# Refining a nanobody against a DUF4313 protein

The target is a DUF4313 domain-containing protein from Candidatus Borkfalkia.

Target sequence: MISVRFFLKEGYPVSCELKDGENVFFGGVTAQGEFFCEKGVPYPEMMLRALVNKCMDGRIPVLFARDEWGVDLARFGFEREGGKYACPRERLRLPHDCEKAP

Starting nanobody, numbered sequentially along its chain: EVQLVESGGGLVQPGGSLRLSCAASGVTGRVLYMGWFRQAPGKGREFVATHDSFSGRGRTNYADSVKGRFTISRDNAGNSVYLQMNSLRAEDTAVYYCLFFINVDPEKGIFQNYWGQGTQVTVSS

Predicted complex (target, then binder):
Amino acid sequence: MISVRFFLKEGYPVSCELKDGENVFFGGVTAQGEFFCEKGVPYPEMMLRALVNKCMDGRIPVLFARDEWGVDLARFGFEREGGKYACPRERLRLPHDCEKAP
Amino acid sequence: EVQLVESGGGLVQPGGSLRLSCAASGVTGRVLYMGWFRQAPGKGREFVATHDSFSGRGRTNYADSVKGRFTISRDNAGNSVYLQMNSLRAEDTAVYYCLFFINVDPEKGIFQNYWGQGTQVTVSS
Repeated sequence: MISVRFFLKEGYPVSCELKDGENVFFGGVTAQGEFFCEKGVPYPEMMLRALVNKCMDGRIPVLFARDEWGVDLARFGFEREGGKYACPRERLRLPHDCEKAP
Repeated sequence: EVQLVESGGGLVQPGGSLRLSCAASGVTGRVLYMGWFRQAPGKGREFVATHDSFSGRGRTNYADSVKGRFTISRDNAGNSVYLQMNSLRAEDTAVYYCLFFINVDPEKGIFQNYWGQGTQVTVSS
């Protein structure tokens, strides 16, 4: 059973966990707008989709991420900038690829 | 050390025009994104008009509610951004904030958001 849920964590506008059976992995978005996740997340695109969806309704004007997610960030509207990927909130999108979930 | 100063707000009748200005000082690095956001009482801050140069090509974006009425522009140096607001409506009443998003260290990719103090726009008959 794979699930993603959000929770409140002080200092982080968005925090989530991905549960894969008994294993739990954390991720989120920093106050500055940087997406992050624990190393070894088994379904990083599932977590990324949840975070992007949350940020589309959020107030962070520009989101960014390191090229360490193992996911094609361009599909979500991100573009390469200065060794990272960045996306204005108004350009975020969720790709139409339902075959990524287990 | 980056400072943004907004100006040009005020009281105007419906159908009127205003021009907002935002001047940035102390800018170092590469300005990637600049624009205008607004916040009406009791609401969150919303996107109005932006200019970005991600991937090296300038693009403008407008909220649907302002398309055809508002025009974003910037000076050649990229340190000032403007919002021409025409055909103003009561629902445009808000505090308008400018935003600069800057890569302050191009080699490391250190991104920072800088907000202005806000300027009040009131559209009232």

Every gain, loss or tie described here, like every structure, comes from computation rather than measurement.

## Round 1: Phe54→Leu

Problem: What happens when Phe54→Leu trades an aromatic ring in CDR2 for a smaller aliphatic side chain?

Solution: The design ranks about the same, so the starting nanobody remains the incumbent. Leucine loses the ring's contact with target Glu79 but still rests against Glu81, Ala86 and Pro88. This patch apparently does not require an aromatic partner.

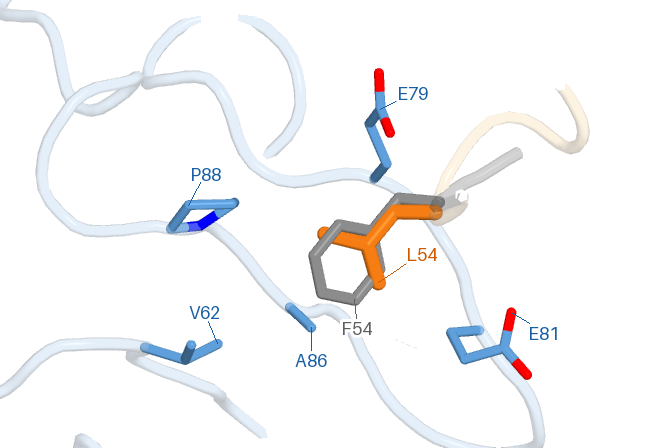
Phe54→Leu, with the old side chain in gray, the new one in orange and target residues, including Glu79, Ala86 and Pro88, in blue. Each close-up shows one of several predicted models, with close polar atoms joined by dashes; the description keeps to bonds found in a majority of the models.

## Round 2: Asp52→Ser/Gly109→Pro

Problem: Asp52→Ser/Gly109→Pro removes a charge from CDR2 and restricts the CDR3 backbone. How does the pair fare?

Solution: It ranks better and becomes the incumbent. Binder Asp52 sits near the similarly charged target Glu79, whereas serine has no steady target contact. Pro109 keeps glycine's backbone hydrogen bond to target Lys84 and also leans against that residue.

Elsewhere, binder Ser55 shifts a hydrogen bond from target Glu79 to the Arg80 backbone, binder Arg45 gains a backbone hydrogen bond to target Arg89, and binder Asn113 meets target Pro61. Reduced repulsion and added packing are both plausible causes, but neither replacement is tested alone.

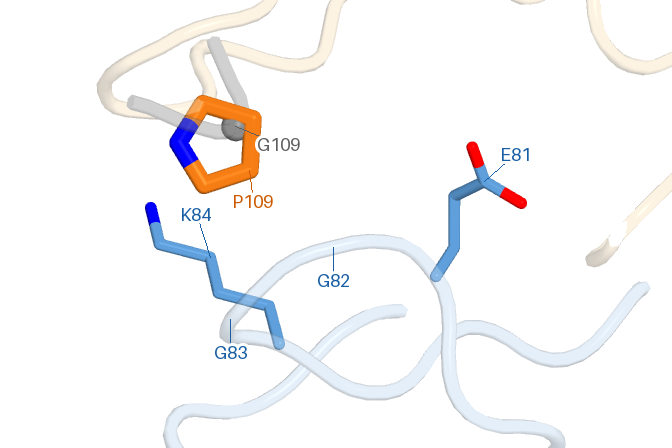
Gly109→Pro beside target Glu81, Gly82, Gly83 and Lys84.

## Round 3: Pro109→Gly/Asn113→Gln

Problem: Within CDR3, Pro109→Gly/Asn113→Gln restores glycine and lengthens an amide side chain. What follows?

Solution: The modelled interaction gets much weaker, and the incumbent stays. Binder Asn113 hydrogen-bonds to the backbone of target Gln32 and Val62; glutamine loses these bonds and retains only the contact with Pro61. Gly109 gives up the packing against target Lys84, and binder Arg45 loses its bond to target Arg89. An extra methylene may push the amide out of register, although either replacement could contribute.

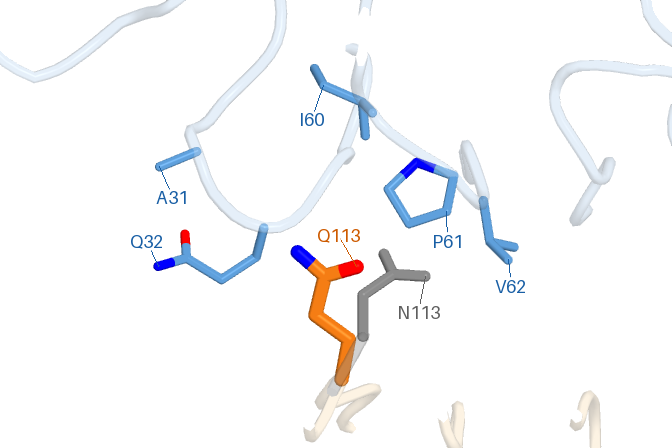
Asn113→Gln with target Gln32, Pro61 and Val62.

## Round 4: Phe54→Ile

Problem: Phe54→Ile puts a β-branched side chain into CDR2. Where does it rank?

Solution: It ranks better, and Ile54 is carried forward. Phenylalanine touches target Glu79, Glu81, Ala86 and Pro88, while isoleucine confines itself to the nonpolar Ala86 and Pro88. It may suit that small patch by keeping hydrocarbon away from the carboxylates, which prefer water or polar partners. Leucine, which still touches Glu81 and merely ties, fits this reading.

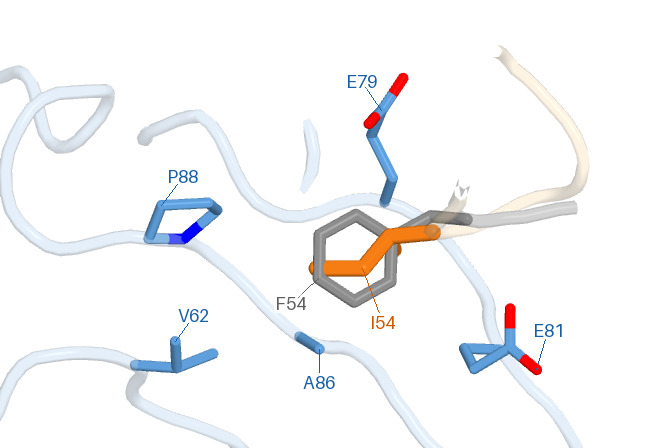
Phe54→Ile among target Glu79, Glu81, Ala86 and Pro88.

## Round 5: Ser55→Gly

Problem: What is the effect of removing a CDR2 side chain through Ser55→Gly?

Solution: Predicted affinity is about unchanged, and the incumbent keeps serine. Glycine loses the contact with target Glu79 and the hydrogen bond to the Arg80 backbone, but its own backbone still bonds to Glu81. The hydroxyl seems to add little, perhaps because water is a comparable partner for it.

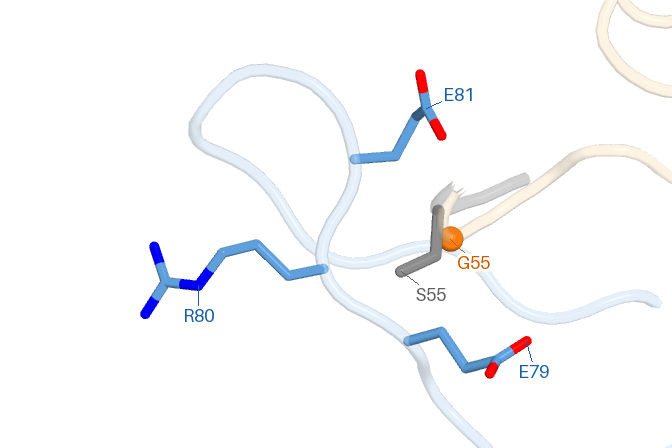
Ser55→Gly next to target Glu79, Arg80 and Glu81.

## Round 6: Tyr33→Phe/Ser53→Thr

Problem: Tyr33→Phe/Ser53→Thr takes a hydroxyl from CDR1 and adds a methyl to CDR2. How does the design respond?

Solution: The pair is expected to reduce affinity sharply and is discarded. Phe33 still lies against target Val62 and Pro88 but loses tyrosine's hydrogen bond and packing with Glu90. Binder position 53 only grazes target Glu81 with either residue, while nearby Ser55 loses its bond to target Arg80. The missing tyrosine hydroxyl is the likelier cause, though this round cannot isolate it.

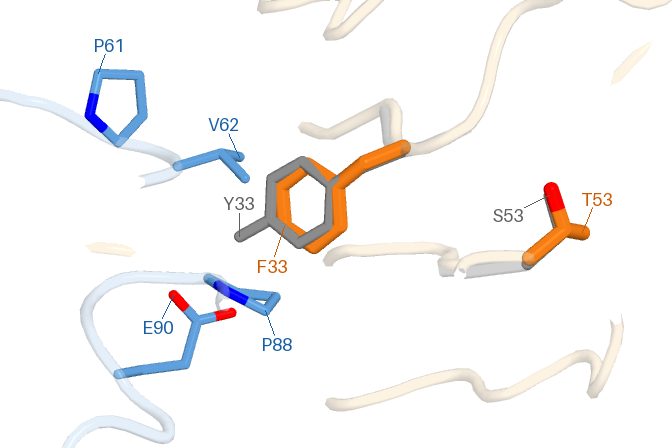
Tyr33→Phe/Ser53→Thr with target Pro61, Val62, Pro88 and Glu90.

## Round 7: Met34→Gln

Problem: Met34→Gln makes a CDR1 residue more polar at a similar length. What does that do?

Solution: The ranking hardly moves, and Met34 stays. Neither side chain makes a lasting contact with the target, so the replacement has no direct interaction to alter, despite being next to binder Tyr33.

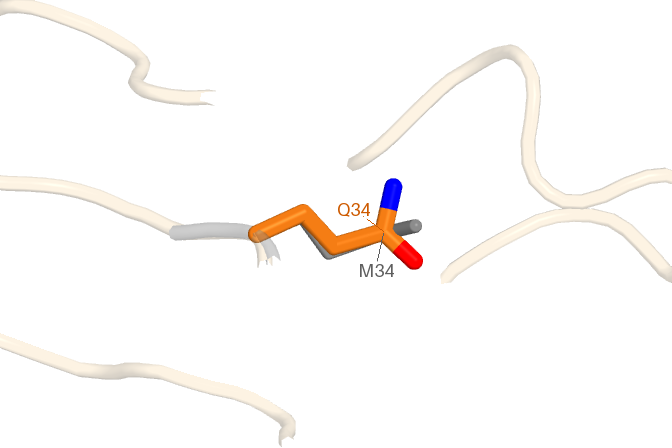
Met34→Gln, with no target residue near enough to be drawn.

## Round 8: Leu99→Val

Problem: How does shortening a hydrophobic CDR3 side chain with Leu99→Val turn out?

Solution: The modelled interaction gets stronger, making this the new incumbent. Both leucine and valine sit against target Pro61, and binder Pro109 actually loses its backbone hydrogen bond to target Lys84. The contacts do not explain the gain.

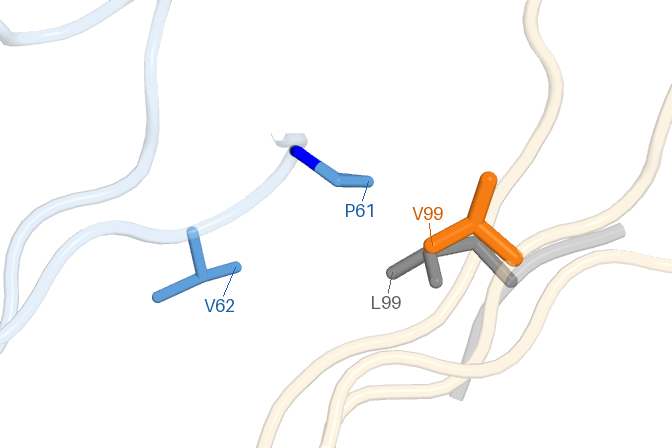
Leu99→Val beside target Pro61 and Val62.

## Round 9: Leu32→Tyr

Problem: Leu32→Tyr brings a ring and a hydroxyl into CDR1. What is the outcome?

Solution: The design ranks far worse, so Leu32 remains. Tyrosine keeps leucine's contact with target Glu81 and adds a hydrogen bond to it. However, binder Arg30 loses its salt bridge to that same glutamate, and binder Ser55 no longer touches target Glu79. The new bond appears to displace a more valuable interaction.

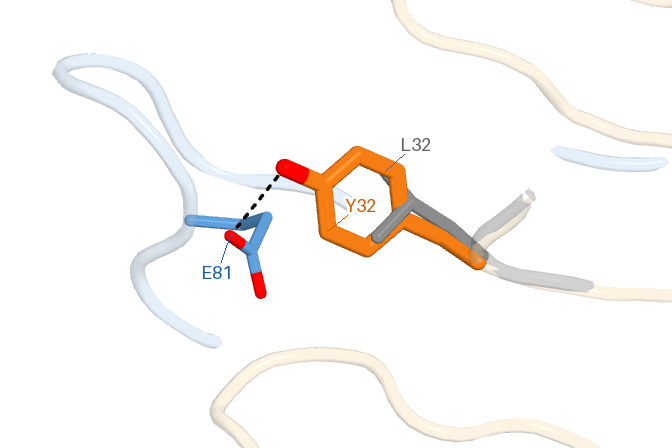
Leu32→Tyr and target Glu81.

## Round 10: Tyr33→Ile

Problem: What comes of Tyr33→Ile, which swaps a CDR1 phenol for a compact hydrocarbon?

Solution: It ranks far worse and is dropped. Tyrosine spans target Val62, Pro88 and Glu90 and hydrogen-bonds to the last. With isoleucine, the nanobody cannot be placed reliably on the target, so its new contacts are unknown. Losing both reach and the hydroxyl may remove an anchor.

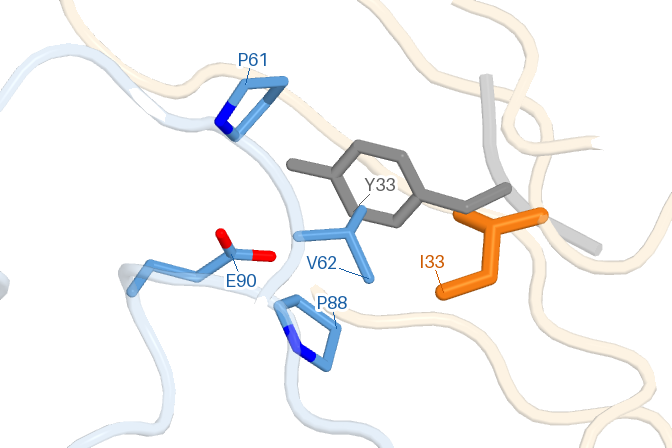
Tyr33→Ile with target Val62, Pro88 and Glu90.

## Round 11: Pro109→Ser

Problem: Pro109→Ser gives CDR3 a more flexible, polar residue. How does it compare with the incumbent?

Solution: They roughly tie, and proline is retained. Serine preserves the packing against target Lys84, recovers the backbone hydrogen bond to it and also bonds to the Gly83 backbone. Binder Gln112 gains a bond to target Gln32. The cost of ordering the loop and shedding water may cancel these additions.

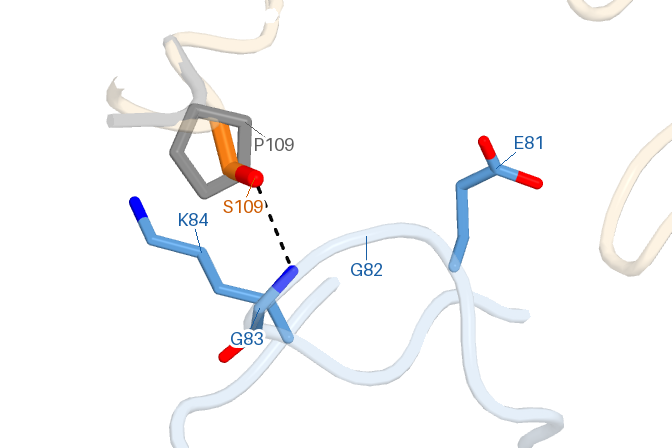
Pro109→Ser near target Gly82, Gly83 and Lys84.

## Round 12: Thr50→Arg/Ile54→Tyr

Problem: Thr50→Arg/Ile54→Tyr enlarges two CDR2 residues and adds a positive charge. What results?

Solution: A large reduction in affinity is expected, and neither replacement is kept. Arg50 turns threonine's hydrogen bond with target Glu90 into a salt bridge, but also presses against target Pro88 and the positively charged Arg91. Tyr54 leaves target Ala86 and Pro88 for Glu79 and Glu81, hydrogen-bonding to Glu79.

Binder Tyr33 also loses its packing with target Glu90, and binder Ser55 its contacts with target Glu79 and Arg80. Repulsion, crowding and the loss of isoleucine's fit could each be responsible.

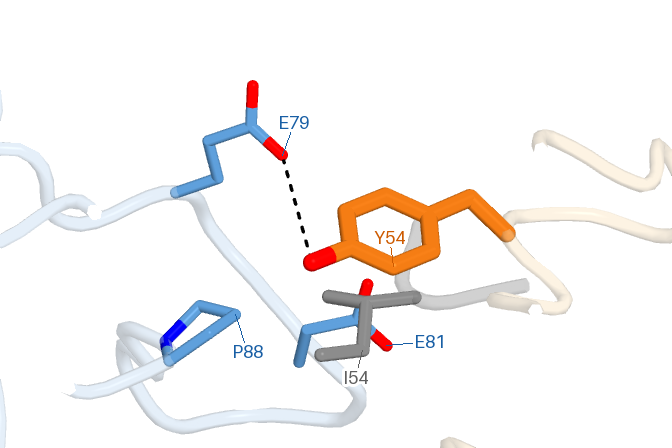
Ile54→Tyr, with the old binder laid onto the new pose, beside target Glu79, Glu81 and Pro88.

## Round 13: Tyr33→Met

Problem: Tyr33→Met places a long, flexible hydrophobic residue in CDR1. How does it do?

Solution: The modelled interaction gets weaker, and tyrosine stays. Methionine covers target Val62 and Pro88 but neither touches nor bonds to Glu90. This single replacement repeats the pattern seen with Phe33, suggesting that nonpolar coverage does only part of tyrosine's job.

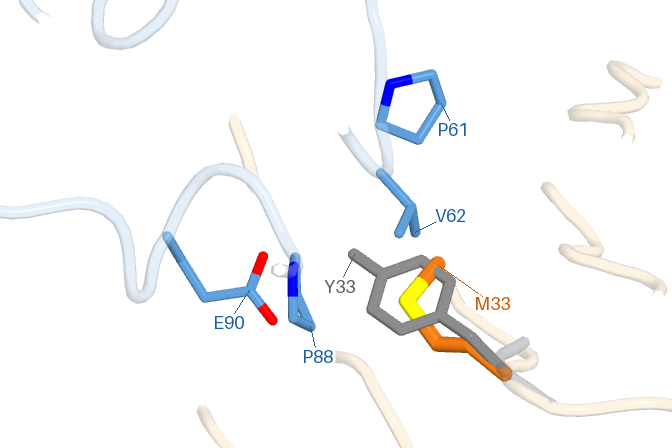
Tyr33→Met alongside target Val62, Pro88 and Glu90.

## Round 14: Ser55→Gly/Asn113→Gln

Problem: What happens when Ser55→Gly/Asn113→Gln trims a residue in CDR2 and extends one in CDR3?

Solution: The design ranks far worse, leaving the incumbent in place. Gly55 keeps only its backbone bond to target Glu81, and Gln113 again loses the bonds to the target backbone at Gln32 and Val62. Among other shifts, binder Arg45 again parts from target Arg89. Since Ser55→Gly alone is neutral in round 5, and round 3 also contains Gln113, the longer amide is the probable cause.

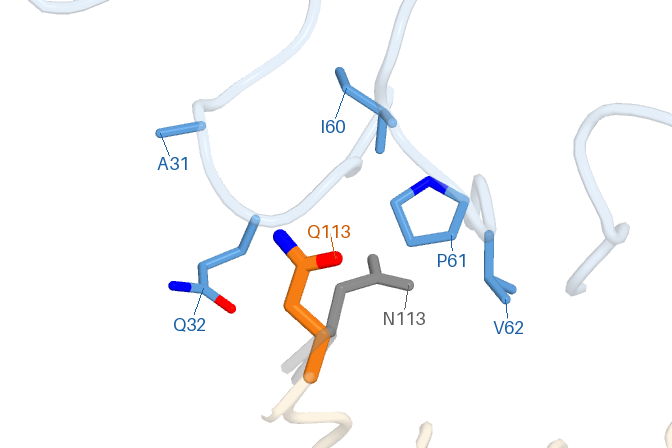
Asn113→Gln near target Gln32, Ile60, Pro61 and Val62.

## Round 15: Pro109→Gln

Problem: Pro109→Gln exchanges a CDR3 ring for a long polar side chain. Where does this leave the design?

Solution: It ranks about level, so Pro109 remains. Glutamine touches target Lys84 as proline does, adds a backbone hydrogen bond to it and reaches Gly82, while binder Phe101 loses contact with target Ala86. Together with the serine result, this suggests a tolerant position.

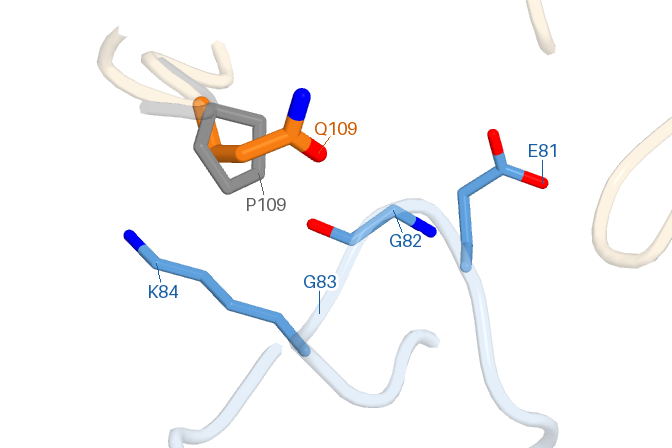
Pro109→Gln beside target Gly82, Gly83 and Lys84.

## Round 16: Ser55→Gly

Problem: With Val99 now in the incumbent, what does Ser55→Gly do on its own in CDR2?

Solution: The modelled interaction is about as strong as before, and serine is kept. The backbone bond to target Glu81 survives, while the contacts with Glu79 and Arg80 disappear, as does the salt bridge from binder Arg57 to target Glu79. These seem dispensable, which further implicates Gln113 in round 14.

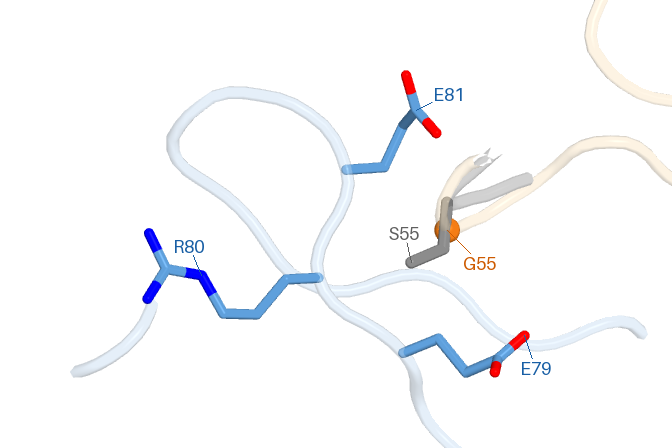
Ser55→Gly with target Glu79, Arg80 and Glu81.

## The resulting design

The best design carries Asp52→Ser/Phe54→Ile/Leu99→Val/Gly109→Pro. It ranks far better than the starting nanobody, and its interface is predicted with confidence.

Final sequence: EVQLVESGGGLVQPGGSLRLSCAASGVTGRVLYMGWFRQAPGKGREFVATHSSISGRGRTNYADSVKGRFTISRDNAGNSVYLQMNSLRAEDTAVYYCVFFINVDPEKPIFQNYWGQGTQVTVSS

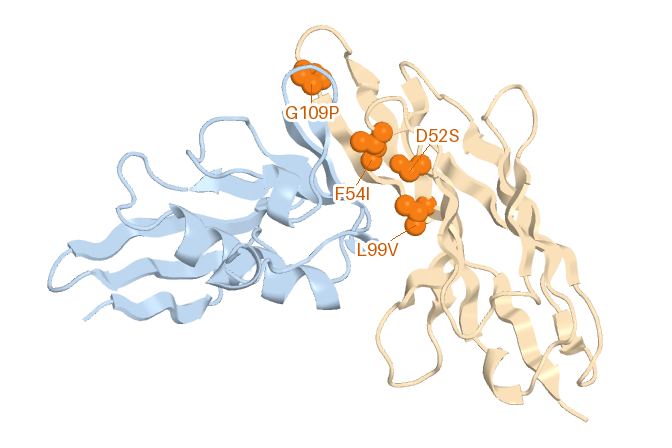
The whole final complex, with the target in pale blue, the binder in pale orange and the side chains that differ from the start as orange spheres.

## What this target wants from a binder

The predictions favor tyrosine at binder position 33, where the ring covers target Val62 and Pro88 and the hydroxyl reaches Glu90. They also appear to favor asparagine at 113, whose length suits the target backbone at Gln32 and Val62.

Compact, branched hydrophobic residues are preferred on the nonpolar patches: binder Ile54 on target Ala86 and Pro88, and binder Val99 on target Pro61. The binder's Phe37, Phe101, Phe111 and Trp115 add aromatic contacts around target Pro61, Val62 and Phe64, though no round tests them.

Near the acidic target Glu79 and Glu81, the favored binder has a neutral residue at 52 and a leucine at 32 that leaves Arg30 its salt bridge. Binder positions 34, 55 and 109 tolerate the single replacements tried.

The predictions argue against replacing Tyr33, lengthening Asn113, placing tyrosine at 32 or combining Arg50 with Tyr54. They give no reward for an extra hydrogen bond or salt bridge as such, so each new contact should be weighed against those it disturbs.